User: The target is a MarR family transcriptional regulator from Hyphomicrobiales, and the binder is a nanobody.

Target: MTVDTKPGPRRRDAPATEMPDKEGIVGYKLRRAQLVVFHDFLQTFARMKIRPAEFSVLSMIARTPGLKQTEIAEALGIKRANFVALMDGLEARGLADRRKGGADRRSHALHLTPEGERFVRKMVAVWHEHEDRMVDRLGGPQERDRLIELLDRLLAGQEAAKED

Starting design: QVQLQESGGGLVQPGGSLRLSCAASGGTFGTILSSWVRQAPGEGREWVSSITTSSGKTFYADSVKGRFTIARDNVKNTLYLLMDSLKSDDTAVYYCAKISDGWAGVLSDHWGQGTQVTVSS

A model of the two together, with the target as the first chain:
């Protein structure tokens, strides 16, 4: 197919002060793609009736058994009052609880209940389903890997720049 | 891809000291918690100590509190565990781990290969 290359109002004919076509701009595409991925993710999790902050708490409990309420809140950047409310909700759903340290009631370790463990496993499976849909939209695992490689190039040097 | 490599393990007598290091390479963007975790032979993994990325607050398991110190060097991108007053119960493979804030509450973690610490007379 012969591409129509006749001169027109496309990018190469634009005035010197006109912005490039946004469809070819990396930053615009990244922002638009992020919105598409985020929307799919939210729809995927809506049926589970859990908020991201609640899932972060469950995930941290699963990964760091032995941390206490205040330590998990600090790691996740959640204010104590908000964290207490989150934990109350998770306990009400039977997903996590506060185990007393015997006589020391001021020191409570957090742990998942058996239902909480099942819930986290289910969320991980749902997350994999979401990721598989994104990979399929990209055209398969090779295209996903190529995209990740390119994104890693854009992300390179972030830590070094902060050190300066 | 984040890569973590532990070093500094070895054989030491009870009461001795060791310093473990964990060098990180690759992107560590999004890390919220850096941790040391250990595994004794035939046992499950046991959390030892953590340090938060944002505030630098440190946390310790009761079994090591007062004897171990976690520290980090952001310039060298290195995590340390200073171990004093070592006991035979501290014998284990020690792993460095980094937990990152993922997408929509999904956390991810990266682990090193581990370094052996043996405390025996």
């Amino acid at each position: 197919m012969t591409v129509d290359t006749k001169p027109g109002p496309r990018r190469r004919d634009a005035p010197a002060t006109e912005m490039p076509d946004k469809e070819g701009i990396v930053g615009y595409k990244l922002r638009r793609a992020q919105l598409v991925v985020f929307h799919d993710f939210l729809q995927t999790f809506a049926r589970m009736k859990i908020r991201p902050a609640e899932f972060s708490v469950l995930s941290m409990i699963a990964r760091t058994p032995g941390l206490k309420q205040t330590e998990i809140a600090e790691a996740l950047g959640i204010k104590r009052a908000n964290f207490v409310a989150l934990m109350d909700g998770l306990e009400a759903r039977g997903l996590a609880d506060r185990r007393k340290g015997g006589a020391d009631r001021r020191s409570h370790a957090l742990h998942l209940t058996p239902e909480g463990e099942r819930f986290v496993r289910k969320m991980v499976a749902v997350w994999h389903e979401h990721e598989d849909r994104m990979v399929d939209r990209l055209g398969g695992p090779q295209e996903r890997d190529r995209l990740i490689e390119l994104l890693d190039r854009l992300l390179a040097g972030q830590e070094a720049a902060k050190e300066d | 891809q984040v890569q973590l490599q532990e070093s500094g393990g070895g054989l030491v007598q009870p009461g001795g000291s060791l310093r473990l290091s964990c060098a990180a390479s690759g992107g560590t963007f999004g890390t919220i918690l850096s941790s040391w975790v250990r595994q004794a032979p035939g046992e499950g993994r046991e959390w030892v100590s953590s340090i938060t990325t944002s505030s630098g607050k440190t946390f310790y398991a009761d079994s090591v509190k007062g004897r171990f110190t976690i520290a980090r060097d952001n310039v060298k991108n290195t995590l340390y565990l200073l171990m004093d007053s070592l006991k035979s119960d501290d014998t284990a493979v020690y792993y460095c781990a980094k937990i990152s804030d993922g997408w929509a509450g999904v956390l991810s973690d990266h682990w090193g290969q581990g370094t052996q610490v043996t405390v025996s007379s």

How does it sit?

Reply: Every structure and outcome here is an in silico prediction, not a measurement. Numbering is sequential along each chain, without an antibody scheme.

The binder's CDR3 lies along target helices, with W103, A104 and V106 around target F41, L107 against S59 and M60, and D109 paired with R63. CDR2 meets the target around L67, E71 and E74. Each step edits the parent sequence, meaning the best design so far.

User: What does D101I do in CDR3?

Reply: D101 has no stable contact with the target. The edit ranks worse, and the complex cannot be placed reliably, so contacts offer no explanation.

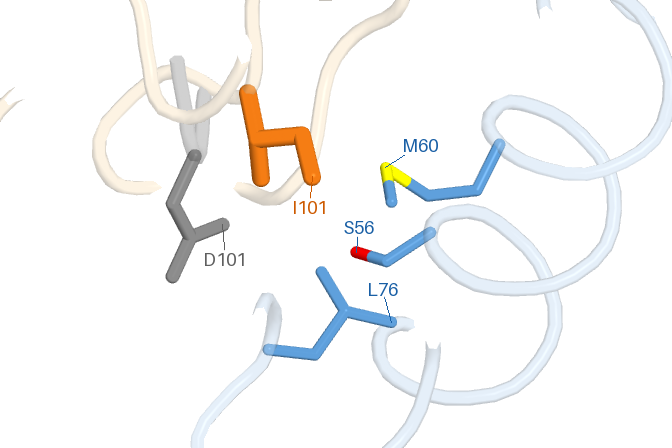
D101I near target S56, M60 and L76, with the old side chain gray, the new one orange and target residues blue. Throughout, dashed lines are the polar contacts of just the one model drawn; the text follows the consensus of the predictions, so the two can differ.

User: And A104I, in the same loop?

Reply: A104 rests against target F41 and P52. Isoleucine ranks about the same. It finds no lasting contact, the binder shifts, and binder G105 loses its hydrogen bond to S56. Framework W47 gains contact with target E71, which may compensate.

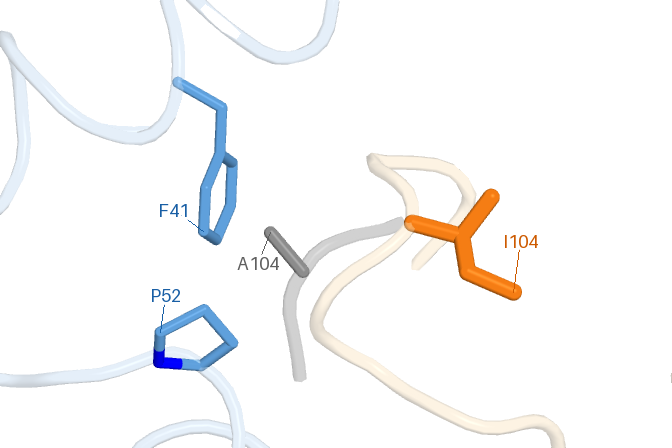
A104I beside target F41 and P52.

User: What about its neighbour, W103Y?

Reply: W103 lies against target Q34, F38 and F41. Predicted binding is essentially unchanged. Tyrosine keeps F38 and F41 and adds V37 and H130, suggesting that either aromatic ring suits this patch. The starting design remains the parent sequence.

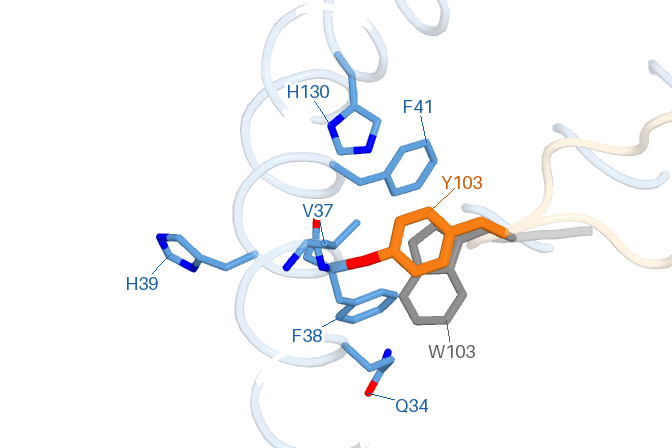
W103Y among target Q34, V37, F38, F41 and H130.

User: How does T52L fare in CDR2?

Reply: T52 touches target E74 and A75. The edit is predicted to bind better and is carried forward. Leucine sits against L67 and E71 instead, while binder K57 and F59 leave E74. A longer nonpolar side chain probably suits L67 and the carbon stem of E71.

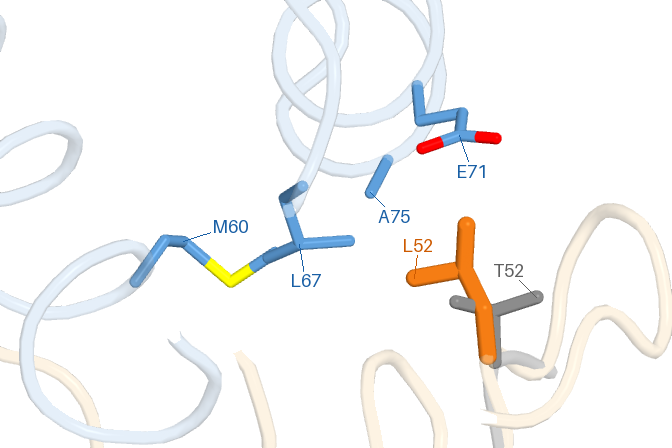
T52L near target L67, E71 and A75, with the old binder overlaid on the new pose.

User: What happens with D109W in CDR3?

Reply: D109 forms a salt bridge with target R63. This step brings a large predicted loss, with no trustworthy placement of the binder. Removing the charge pair is a likely cause, and the added bulk may contribute.

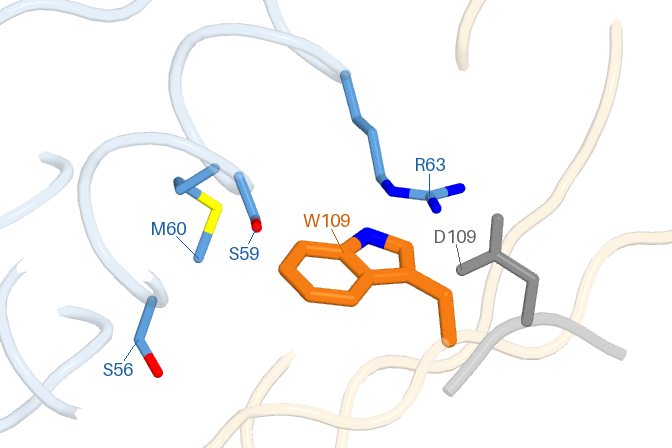
D109W near target S59, M60 and R63.

User: And V106A?

Reply: This CDR3 valine nestles against target F41, F55 and W127. Alanine ranks level with the parent sequence and is not kept. It only grazes R63 in a shifted pose, where binder K57 gains a salt bridge to E74, perhaps offsetting the lost packing.

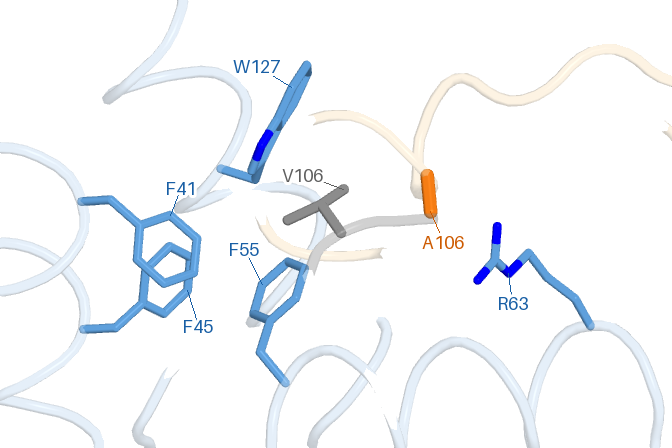
V106A with target F41, F55, R63 and W127.

User: What does S35R do in CDR1?

Reply: S35 makes no consistent target contact. Arginine outperforms it in silico and joins the parent sequence. It lies against target R63 and hydrogen bonds to its backbone. Here that reach may outweigh the cost of bringing positive charges together.

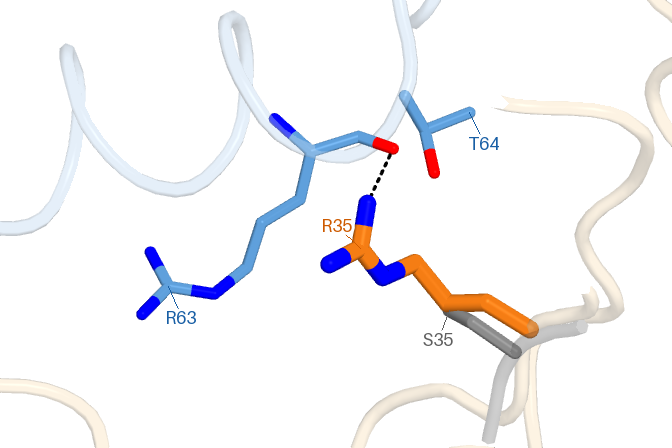
S35R beside target R63 and T64.

User: How about L107A in CDR3?

Reply: L107 covers target S59, M60 and R63. The edit is predicted to destabilize the complex. Alanine makes backbone hydrogen bonds to S56 and R63, but these apparently cannot replace leucine's packing. Binder R35 also loses its hydrogen bond.

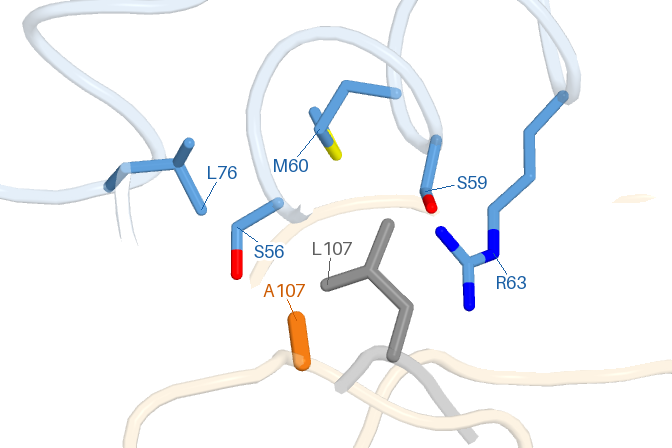
L107A among target S56, S59, M60 and R63.

User: And G105Q nearby?

Reply: In this parent sequence, G105 only brushes target P52 and S56. Glutamine ranks worse. Its backbone hydrogen bonds to S56, but binder L107 trades S59 and R63 for S56 and L76, and binder R35 loses its hydrogen bond. Fitting a side chain here may displace the loop.

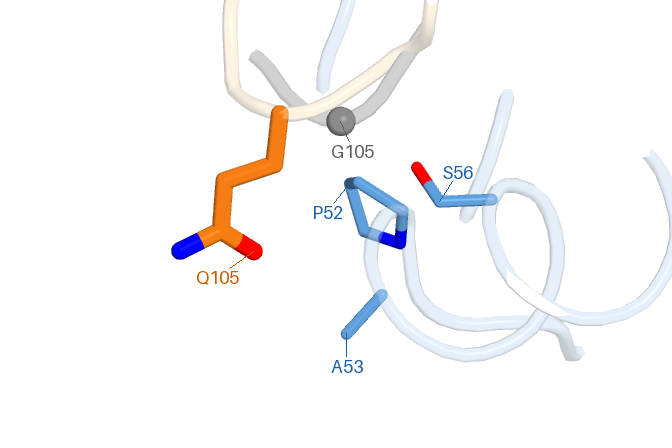
G105Q near target P52, A53 and S56.

User: What about D109G?

Reply: The aspartate still pairs with target R63. Glycine is predicted to bind worse. It holds no target contact, and binder R35 and L107 lose interactions with R63 too. Since both small and bulky replacements rank lower, the charge pair itself probably matters.

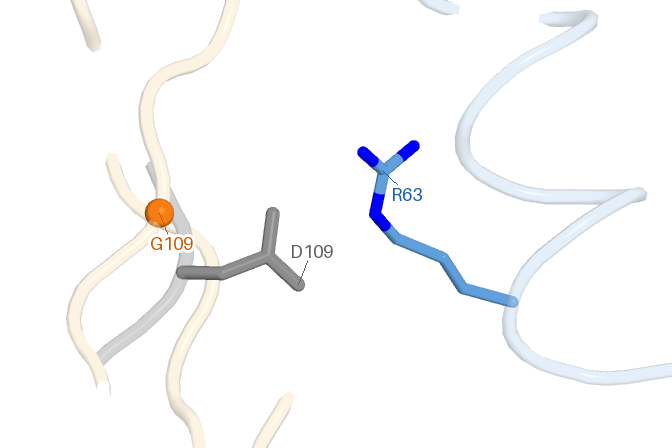
D109G beside target R63.

User: How does F59H fare in CDR2?

Reply: F59 now leans on target T64 and L67. The edit is a predicted gain and is carried forward. Histidine retains those contacts and adds packing and a hydrogen bond with E71, although binder K57 loses its salt bridge there. A polar ring seems to suit this mixed surface.

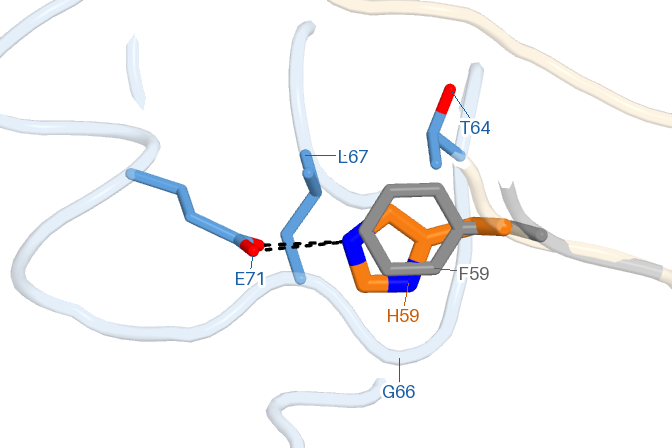
F59H with target T64, L67 and E71.

User: And L52H, in that same loop?

Reply: L52 sits against target L67 and E71. Histidine ranks far worse. It moves to E74 and A75, where threonine sits in the starting design, and binder S50 loses its hydrogen bond to T64. This supports a preference for nonpolar packing at position 52.

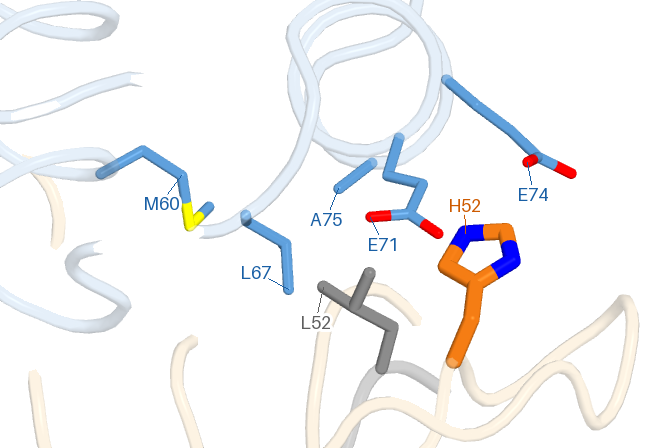
L52H among target L67, E71, E74 and A75.

User: What does the reversion R35S do?

Reply: R35 touches target R63 and hydrogen bonds to its backbone. The ranking hardly moves, so the parent sequence keeps arginine. Serine just skims T64. Arginine's earlier benefit may depend on context, since binder H59 is now present, but the contacts do not show why.

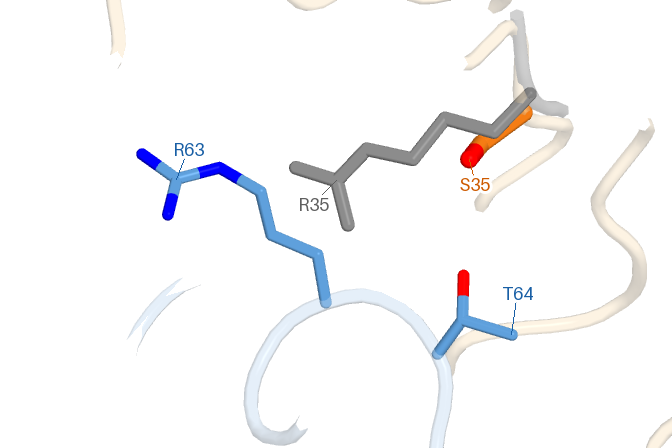
R35S beside target R63 and T64.

User: What about L107Y?

Reply: L107 still spans target S59, M60 and R63. Tyrosine underperforms in silico. It touches M60 and L76 and makes a backbone hydrogen bond to R63, while binder L33 leaves M60 and binder H59 loses packing against E71. Taken with alanine, this suggests that leucine's size and shape fit the site.

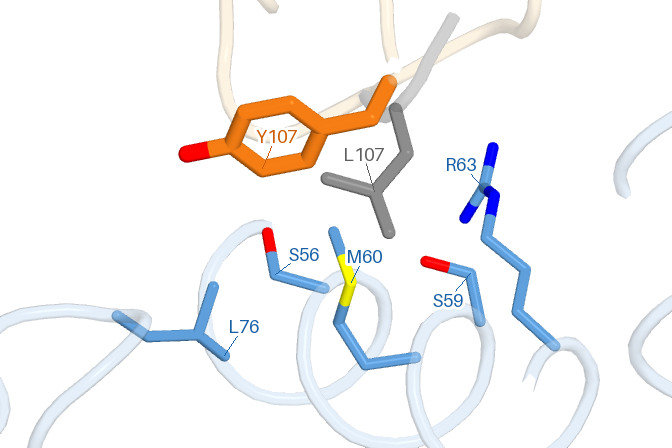
L107Y among target S59, M60, R63 and L76.

User: And W103Y on the current parent sequence?

Reply: W103 now contacts target V37, F38 and F41. The step is again neutral in silico, and tryptophan stays. Tyrosine keeps F38 and F41, probably the main partners for a ring here.

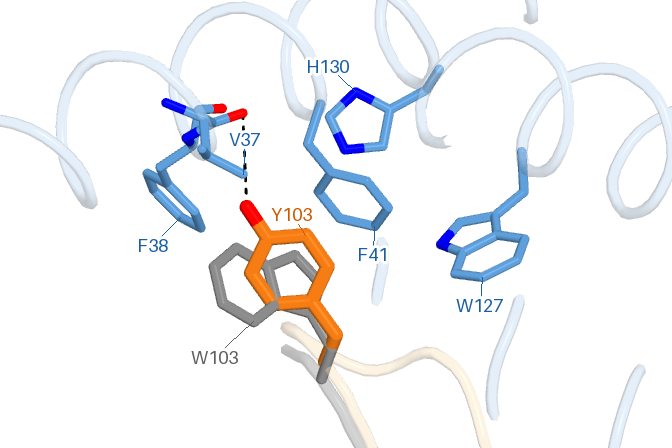
W103Y near target V37, F38 and F41.

User: Which design ranks best overall?

Reply: The one carrying S35R, T52L and F59H. It ranks far better than the start, and its predicted interface is moderately confident.

Final design: QVQLQESGGGLVQPGGSLRLSCAASGGTFGTILSRWVRQAPGEGREWVSSILTSSGKTHYADSVKGRFTIARDNVKNTLYLLMDSLKSDDTAVYYCAKISDGWAGVLSDHWGQGTQVTVSS

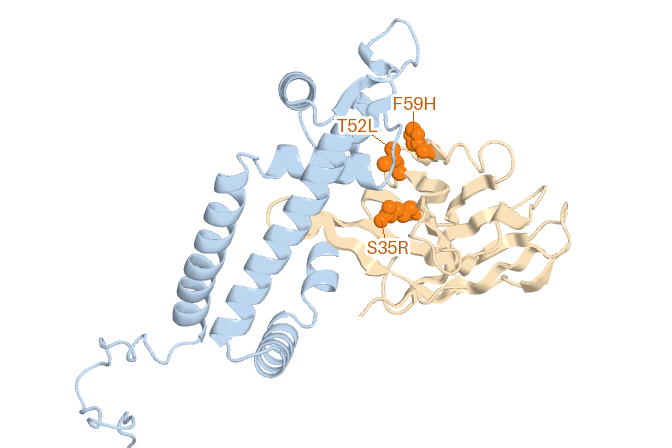
The final complex, with the target pale blue, the binder pale orange and side chains that differ from the start as orange spheres.

User: What does this target want from a binder?

Reply: In CDR3, the predictions favor an acidic residue at 109 facing target R63, leucine at 107 across S59 and M60, and glycine at 105 beside S56. Either tryptophan or tyrosine serves at 103 against target F38 and F41. Positions 104 and 106 tolerate the edits tried, though the pose shifts.

In CDR2, they favor nonpolar leucine at 52 against target L67 and E71, and a ring at 59 that can hydrogen bond to E71. Arginine at binder position 35 helps in one background but appears dispensable in the final one.

They argue against removing the binder's D109 charge, shrinking or enlarging L107, and placing histidine at 52, glutamine at 105 or isoleucine at 101.